# A nanobody against the basic face of ribosomal protein bS16

The surface this nanobody covered lies on bS16, a small ribosomal subunit protein from Gammaproteobacteria. It spans helices, strands and the loops between them, with lysines and arginines scattered among hydrophobic side chains and asparagines. Nothing here was measured: every structure and every effect is a prediction.

Target sequence: MVRIRLSRYGRKKLSSYRIVVISSKKPRNGKYIEKIGFFNPSINTNNIKNKLYINIDRIYFWKKKGASLSKRIPNLIKMYERSI

Starting nanobody: QLQLQESGPGLVKPSETLSLTCTVSGGSISDGLYYWGWIRQPPGKGLEWIGDIYYLGYTDYNPSLENRVTISVDTSKNQFSLKLSSVTAADTAVYYCAREDLDSDDDYGADVRGQGTLVTVSS

Here is the predicted structure of the unmutated complex.
Amino acid sequence: MVRIRLSRYGRKKLSSYRIVVISSKKPRNGKYIEKIGFFNPSINTNNIKNKLYINIDRIYFWKKKGASLSKRIPNLIKMYERSI
Amino acid sequence: QLQLQESGPGLVKPSETLSLTCTVSGGSISDGLYYWGWIRQPPGKGLEWIGDIYYLGYTDYNPSLENRVTISVDTSKNQFSLKLSSVTAADTAVYYCAREDLDSDDDYGADVRGQGTLVTVSS
Repeated sequence: MVRIRLSRYGRKKLSSYRIVVISSKKPRNGKYIEKIGFFNPSINTNNIKNKLYINIDRIYFWKKKGASLSKRIPNLIKMYERSI
Repeated sequence: QLQLQESGPGLVKPSETLSLTCTVSGGSISDGLYYWGWIRQPPGKGLEWIGDIYYLGYTDYNPSLENRVTISVDTSKNQFSLKLSSVTAADTAVYYCAREDLDSDDDYGADVRGQGTLVTVSS
């Protein structure tokens, strides 16, 4: 199955994230099918546009294909849509 | 070292608004790696996630409650709050505030939780 989730990278306490589409069969170090955005919460700004990007067209494409979403993904989509 | 403390009235009348505040000490509510949430446990039942807020004001709510819930944050006081309107006896529960990890797989995601405060809805 296919899942949209955050993929962490960077140092501890300075984490950055890719928003990725991944097969649920591939665990933590598996390759993702597609990168569809990023979230960098540690950037020193209160402007969410500098922290967050989501390719909305790719989100809806994968949702139509039956992809599941991890808990934070719906919230991040709302943040992003309100910022554009 | 981080501590969360719930405060607010322990008794609320039916149809009124339940209002709670969580005070954060030993850390900053403006830490972008965390969400700040509310959960509750009715007597004899499991935990129910109510919602959370990112320090920039973005909220997410349990769909079963979202028409009655408002969560807000006051970064200058290092506090966040819960308002639950139109309460009934079904809203009687122990209410907890919590710090939630950004990337937790757990629905509650809490890594730090307050002691909890009982709120009773009664005439």

Residues are numbered sequentially along each chain, not by an antibody scheme. Each variant was made from the current lead, the best design up to that point, and compared with it.

## CDR3 and the target's strands

The first swap, Leu102Met in the binder's CDR3 loop, was predicted to be helpful. Leucine had rested against the target's Tyr17, Phe39 and Pro41. Methionine kept the aromatic contacts and a backbone hydrogen bond to the target's Arg72, gave up Pro41, and settled against Leu6 and Arg72. Its flexible, unbranched side chain may fit this patch better. The binder's Asp52 and Glu100 also gained salt bridges to the target's Lys71. This variant became the current lead.

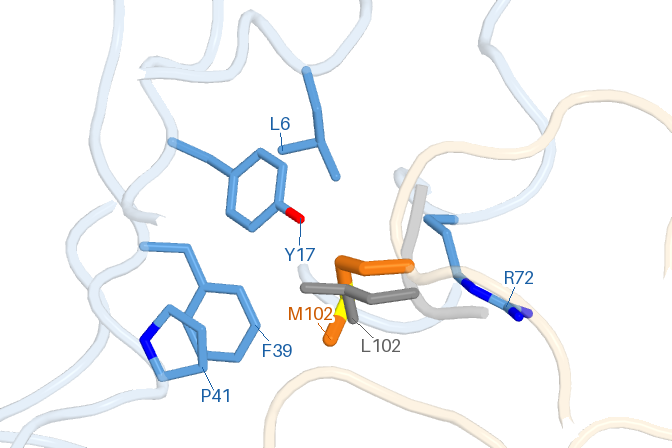
Leu102Met, with the old side chain in gray, the new one in orange, and target residues Leu6, Tyr17, Phe39, Pro41 and Arg72 in blue. The close-ups each come from a single predicted structure, whose polar contacts are dashed; the text follows the consensus of the predictions, so the two can differ.

## CDR2 and CDR3 around the target's lysines

Tyr55Glu, in CDR2, was predicted to be very harmful. The tyrosine had formed hydrogen bonds with the target's Asn46 and Lys51, and with glutamate the nanobody could not be placed reliably. An acid near a lysine looks attractive, but charge apparently could not replace the ring's shape and reach.

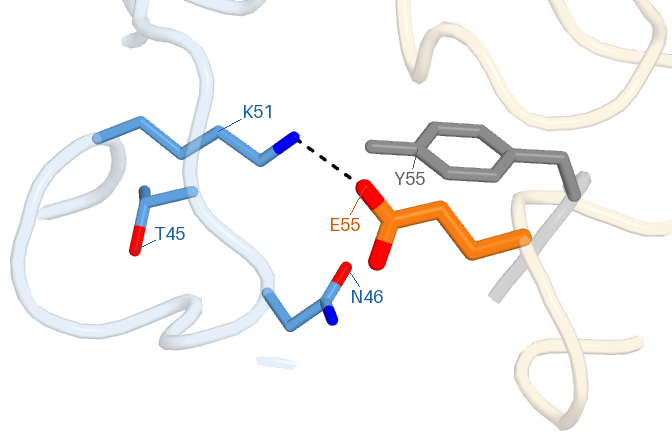
Tyr55Glu beside the target's Thr45, Asn46 and Lys51.

In CDR3, Glu100Gly was predicted to be harmful. Glutamate had made salt bridges to the target's Lys71 and Arg72, whereas glycine only grazed Arg72. The backbone hydrogen bond from the binder's Met102 to that arginine also disappeared. Removing a well-placed partner for this basic pair probably explains the cost.

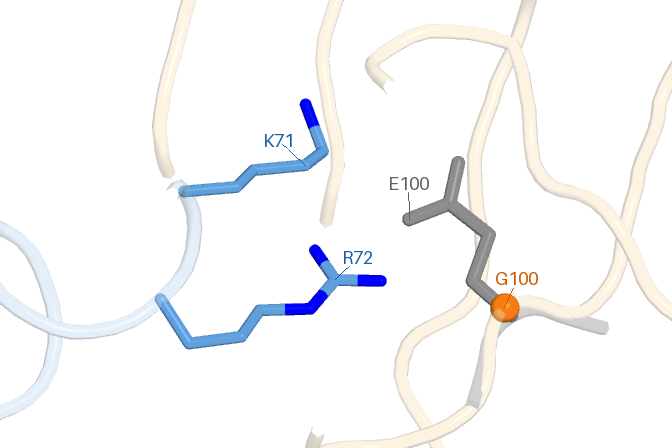
Glu100Gly with the target's Lys71 and Arg72.

The prediction for Ser104Tyr, also in CDR3, was harmless, with no real change. Serine had hardly reached the target's Lys71. Tyrosine lay against it, but the binder's Glu100 lost its salt bridge to the same lysine, so gain and loss may have cancelled. The current lead kept serine.

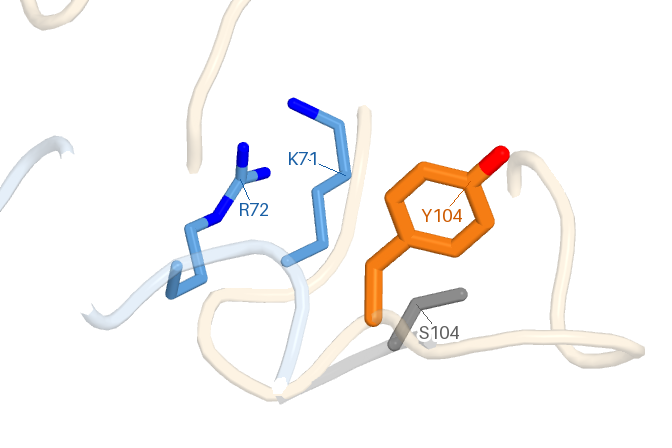
Ser104Tyr near the target's Lys71 and Arg72.

Back in CDR2, Tyr54Lys was predicted to be severely harmful. The tyrosine had sat against the target's Phe39 and Met79, and the variant had no dependable binding arrangement. Those greasy neighbours are probably poor company for a charged amine, especially on an already positive surface.

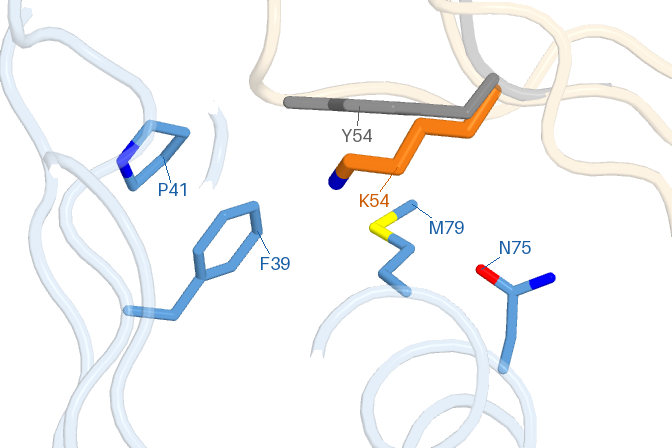
Tyr54Lys laid onto the earlier design's pose, with the target's Phe39, Pro41, Asn75 and Met79.

One variant combined Asp52Tyr in CDR2 with Asp105Gln in CDR3, and the pair was predicted to be harmful. Asp52 had formed salt bridges with the target's Lys71 and Arg72, while tyrosine simply leaned on Lys71 and Asn75. Asp105 had paired with the target's Arg3, which glutamine scarcely met. Lost charge pairing is a plausible cause, though neither swap can be blamed separately.

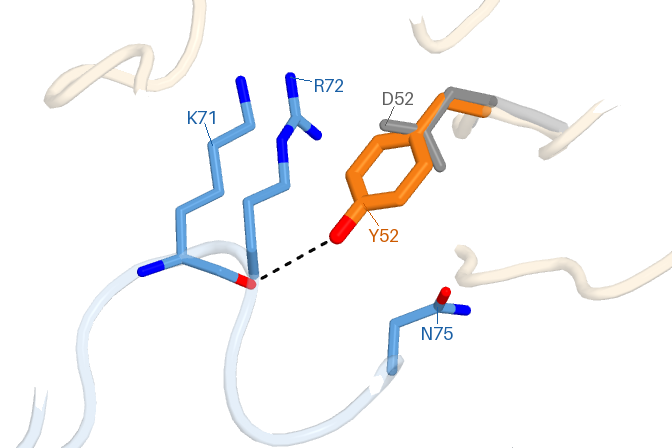
Asp52Tyr among the target's Lys71, Arg72 and Asn75.

Glu100Asp, which shortened the CDR3 acid by one carbon, was predicted to be harmful. Aspartate still bridged to the target's Lys71 and Arg72. However, the binder's Trp49 and Asp52 lost their interactions with Lys71, and its Tyr55 lost the hydrogen bond to the target's Lys51. New contacts elsewhere did not compensate. The shorter acid may have held its partners only by shifting the surrounding interface.

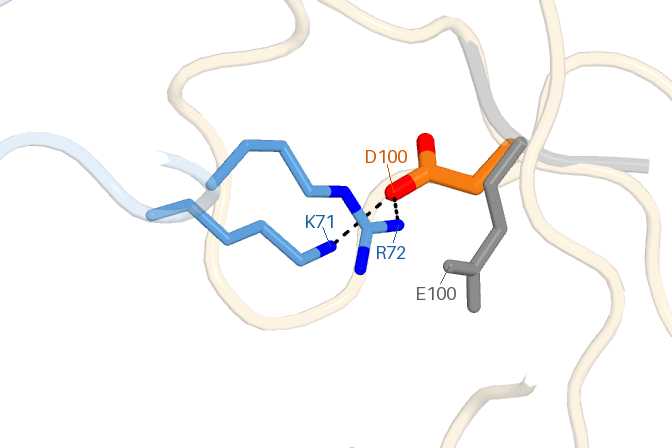
Glu100Asp facing the target's Lys71 and Arg72.

The CDR2 swap Tyr55Gly came out as very harmful in the prediction. Glycine had no side chain to offer the target's Asn46 and Lys51, and no trustworthy model of the complex emerged. Together with the glutamate result, this suggested that losing the tyrosine was itself the problem.

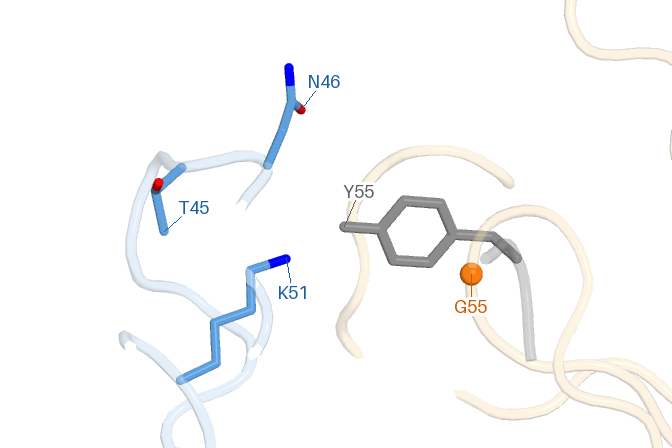
Tyr55Gly with the target's Thr45, Asn46 and Lys51.

Glu100Ile was predicted to be harmful. The CDR3 salt bridges to the target's Lys71 and Arg72 gave way to a faint touch on Arg72, and the binder's Asp101 lost its backbone hydrogen bond to that arginine. With glycine, aspartate and isoleucine all falling short, the position seemed to need both glutamate's charge and its length.

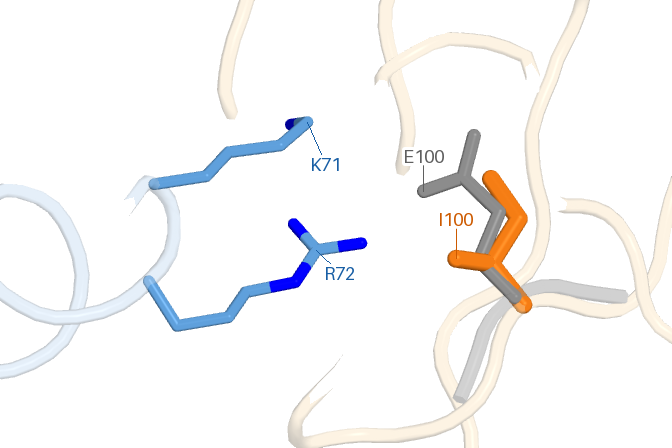
Glu100Ile beside the target's Lys71 and Arg72.

## CDR1 and the target's loops

Leu33Asp, in CDR1, was predicted to be harmless, leaving the design about level. Leucine had contacted the target's Lys13, Ser15 and Pro41, while aspartate made a hydrogen bond to Tyr17 instead. CDR2 lost hydrogen bonds to the target's Asn46 and Lys78. The position appeared to tolerate either chemistry, and the swap was not carried forward.

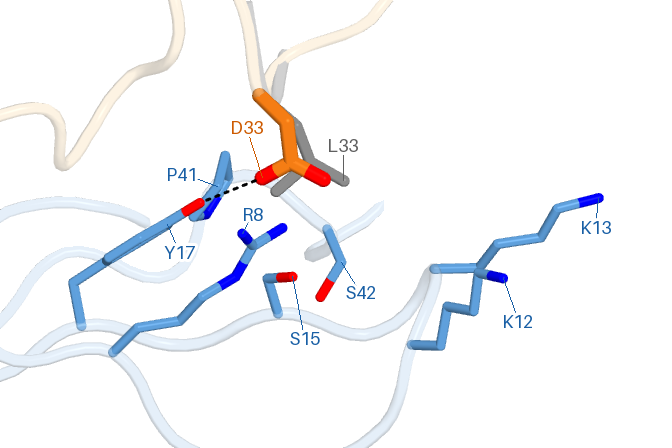
Leu33Asp amid target residues including Lys13, Ser15, Tyr17 and Pro41.

## Across the helices and strands

Tyr58Phe in CDR2 and Asp103Glu in CDR3 were together predicted to be helpful. Phenylalanine kept the tyrosine's contacts with the target's Met79 and Arg82 and added Lys78, whose long hydrocarbon stem can suit a nonpolar ring. Glutamate preserved the salt bridge to the target's Arg8 and the contact with Tyr17. It left Leu6, but lay along Arg8 and gained a hydrogen bond to Tyr17, perhaps through its extra reach. Either swap could have supplied the benefit, and both entered the current lead.

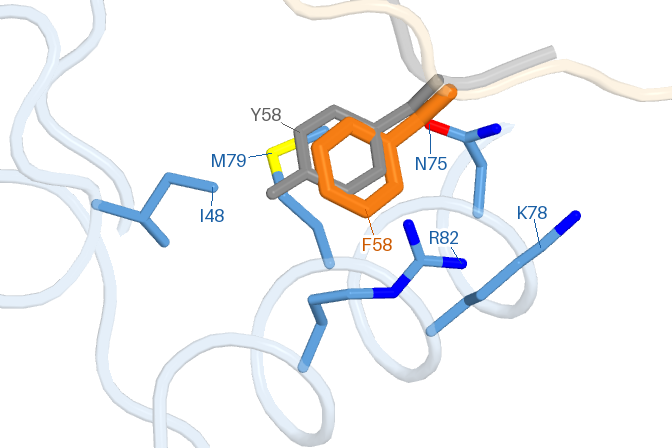
Tyr58Phe against the target's Ile48, Asn75, Lys78, Met79 and Arg82.

Pairing Leu56Ser in CDR2 with Asp106Gln in CDR3 was predicted to be very harmful. Leucine had nestled against the target's Asn46 and Ile48, while the aspartate had only brushed Lys71. The variant could not be positioned with any certainty. Losing leucine's nonpolar bulk is a tempting explanation, but a negative charge vanished too, and the effects cannot be separated.

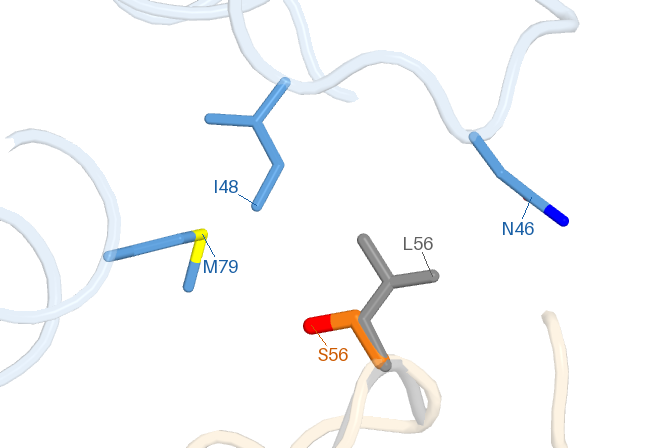
Leu56Ser laid onto the earlier design's pose, with the target's Asn46, Ile48 and Met79.

Tyr54Asn, in CDR2, was predicted to be strongly harmful. Where the ring had rested on the target's Met79, asparagine made only glancing contact with Met79 and Asn75. The binder's Tyr55 and Leu56 also lost their hold on the target's Asn46, which suggests that the ring helped seat this stretch of the loop.

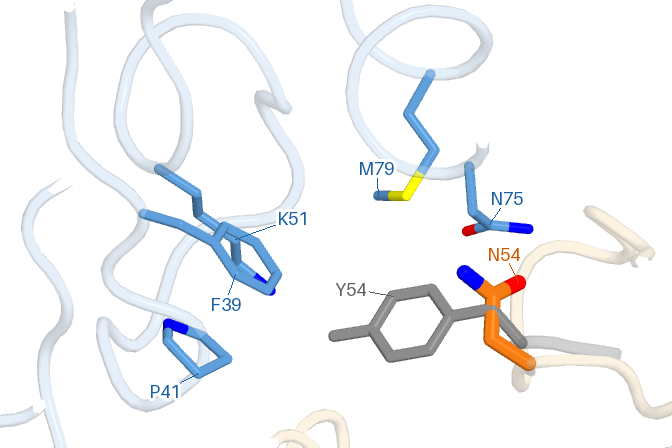
Tyr54Asn with the target's Phe39, Pro41, Lys51, Asn75 and Met79.

At the same position, Tyr54Trp was predicted to be harmful. Tryptophan kept the target's Met79 and spread onto Phe39, Pro41, Ile48 and Lys51. Meanwhile, the binder's Leu33, Tyr55 and Leu56 lost their respective interactions with the target's Pro41, Asn46 and Ile48. The larger ring may have gained its contacts at its neighbours' expense.

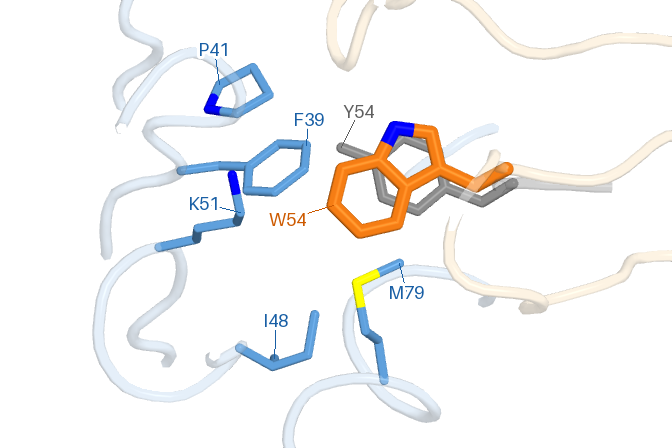
Tyr54Trp among the target's Phe39, Pro41, Ile48, Lys51 and Met79.

Further along CDR2, Thr59Pro was predicted to be helpful. Threonine's backbone had formed hydrogen bonds with the target's Asn75 and Lys78. Proline kept only the Lys78 bond, but the binder's Phe58 backbone and Asp60 picked up hydrogen bonds to Asn75. Proline restricts the backbone and may have held these neighbours in a favorable shape against the helix. It joined the current lead.

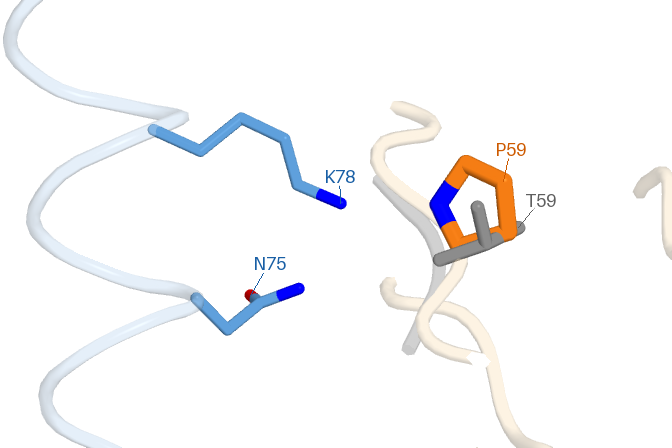
Thr59Pro beside the target's Asn75 and Lys78.

A variant carrying Tyr55Arg in CDR2 and Ser104Leu in CDR3 was predicted to be very harmful. Arginine gave up the tyrosine's hydrogen bond to the target's Asn46 and brought a positive charge close to Lys51. Leucine, like serine before it, made only marginal contact. Likely repulsion and the earlier results at position 55 point toward the arginine, although it was not tested alone.

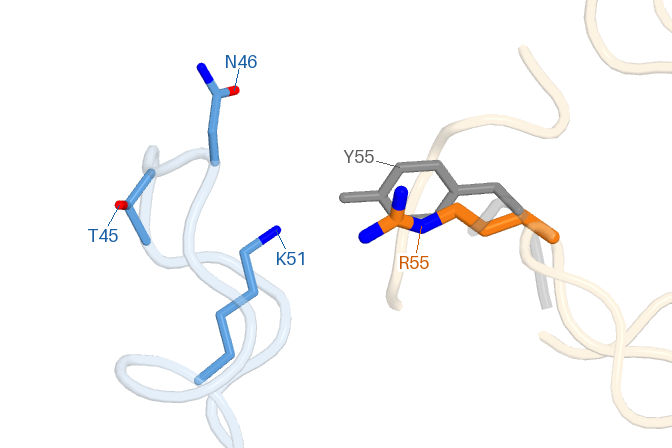
Tyr55Arg near the target's Thr45, Asn46 and Lys51.

## The patch around the target's Phe39

In CDR3, Met102Phe was predicted to be highly harmful. Phenylalanine retained the target's Leu6 and Phe39 and the backbone bond to Arg72, but traded Tyr17 for Leu76. Contacts shifted in the other loops as well: some formed, while the binder's Asp52 lost its salt bridge to the target's Lys71. A rigid ring may fit here only by displacing the rest of the nanobody.

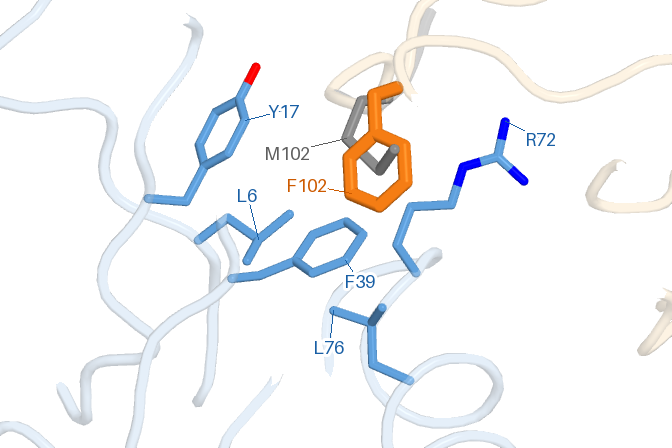
Met102Phe with the target's Leu6, Tyr17, Phe39, Arg72 and Leu76.

Tyr54Trp was tried again, now with Pro59 in CDR2, and was predicted to be harmless, with no clear gain. Tryptophan again reached beyond the target's Met79 to Phe39, Pro41, Ile48 and Lys51, and the binder's Tyr55 again lost its bond to the target's Asn46. This time the binder's Leu33 and Leu56 lost nothing, which may explain the milder result. Tyrosine stayed.

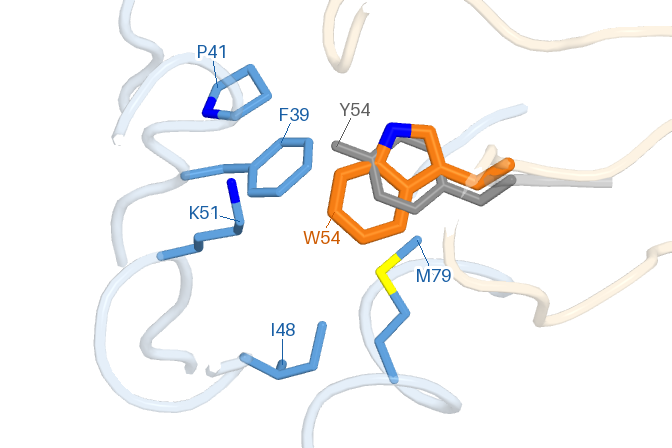
Tyr54Trp with the target's Phe39, Pro41, Ile48, Lys51 and Met79.

## The whole interface

The best design overall carried Tyr58Phe, Thr59Pro, Leu102Met and Asp103Glu. It was predicted to be far better than the start, and its interface was modelled with confidence.

Final nanobody: QLQLQESGPGLVKPSETLSLTCTVSGGSISDGLYYWGWIRQPPGKGLEWIGDIYYLGFPDYNPSLENRVTISVDTSKNQFSLKLSSVTAADTAVYYCAREDMESDDDYGADVRGQGTLVTVSS

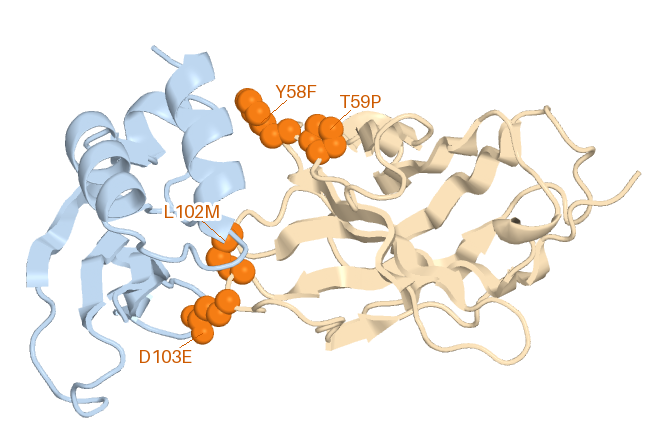
The final complex, with the target in pale blue, the binder in pale orange and the side chains that differ from the start as orange spheres.

The predictions favor a binder that meets this target's positive charges with acids of suitable reach. The clearest case is Glu100, facing the target's Lys71 and Arg72. Asp52 at the same pair, Glu103 at the target's Arg8 and Asp105 at its Arg3 fit the pattern, though their evidence comes from paired swaps.

Between the charges, the predictions favor flexible methionine at binder position 102, an aromatic ring at 54 against the target's Met79, preferably tyrosine, and tyrosine at 55 reaching the target's Asn46. Proline suits position 59, while the binder's Leu56 and Phe58 have support only from combined changes. Positions 33 and 104 look more forgiving.

The changes to avoid are removing or shortening the acid at binder position 100, putting phenylalanine at 102, placing a small polar or positive side chain at 54, and replacing Tyr55.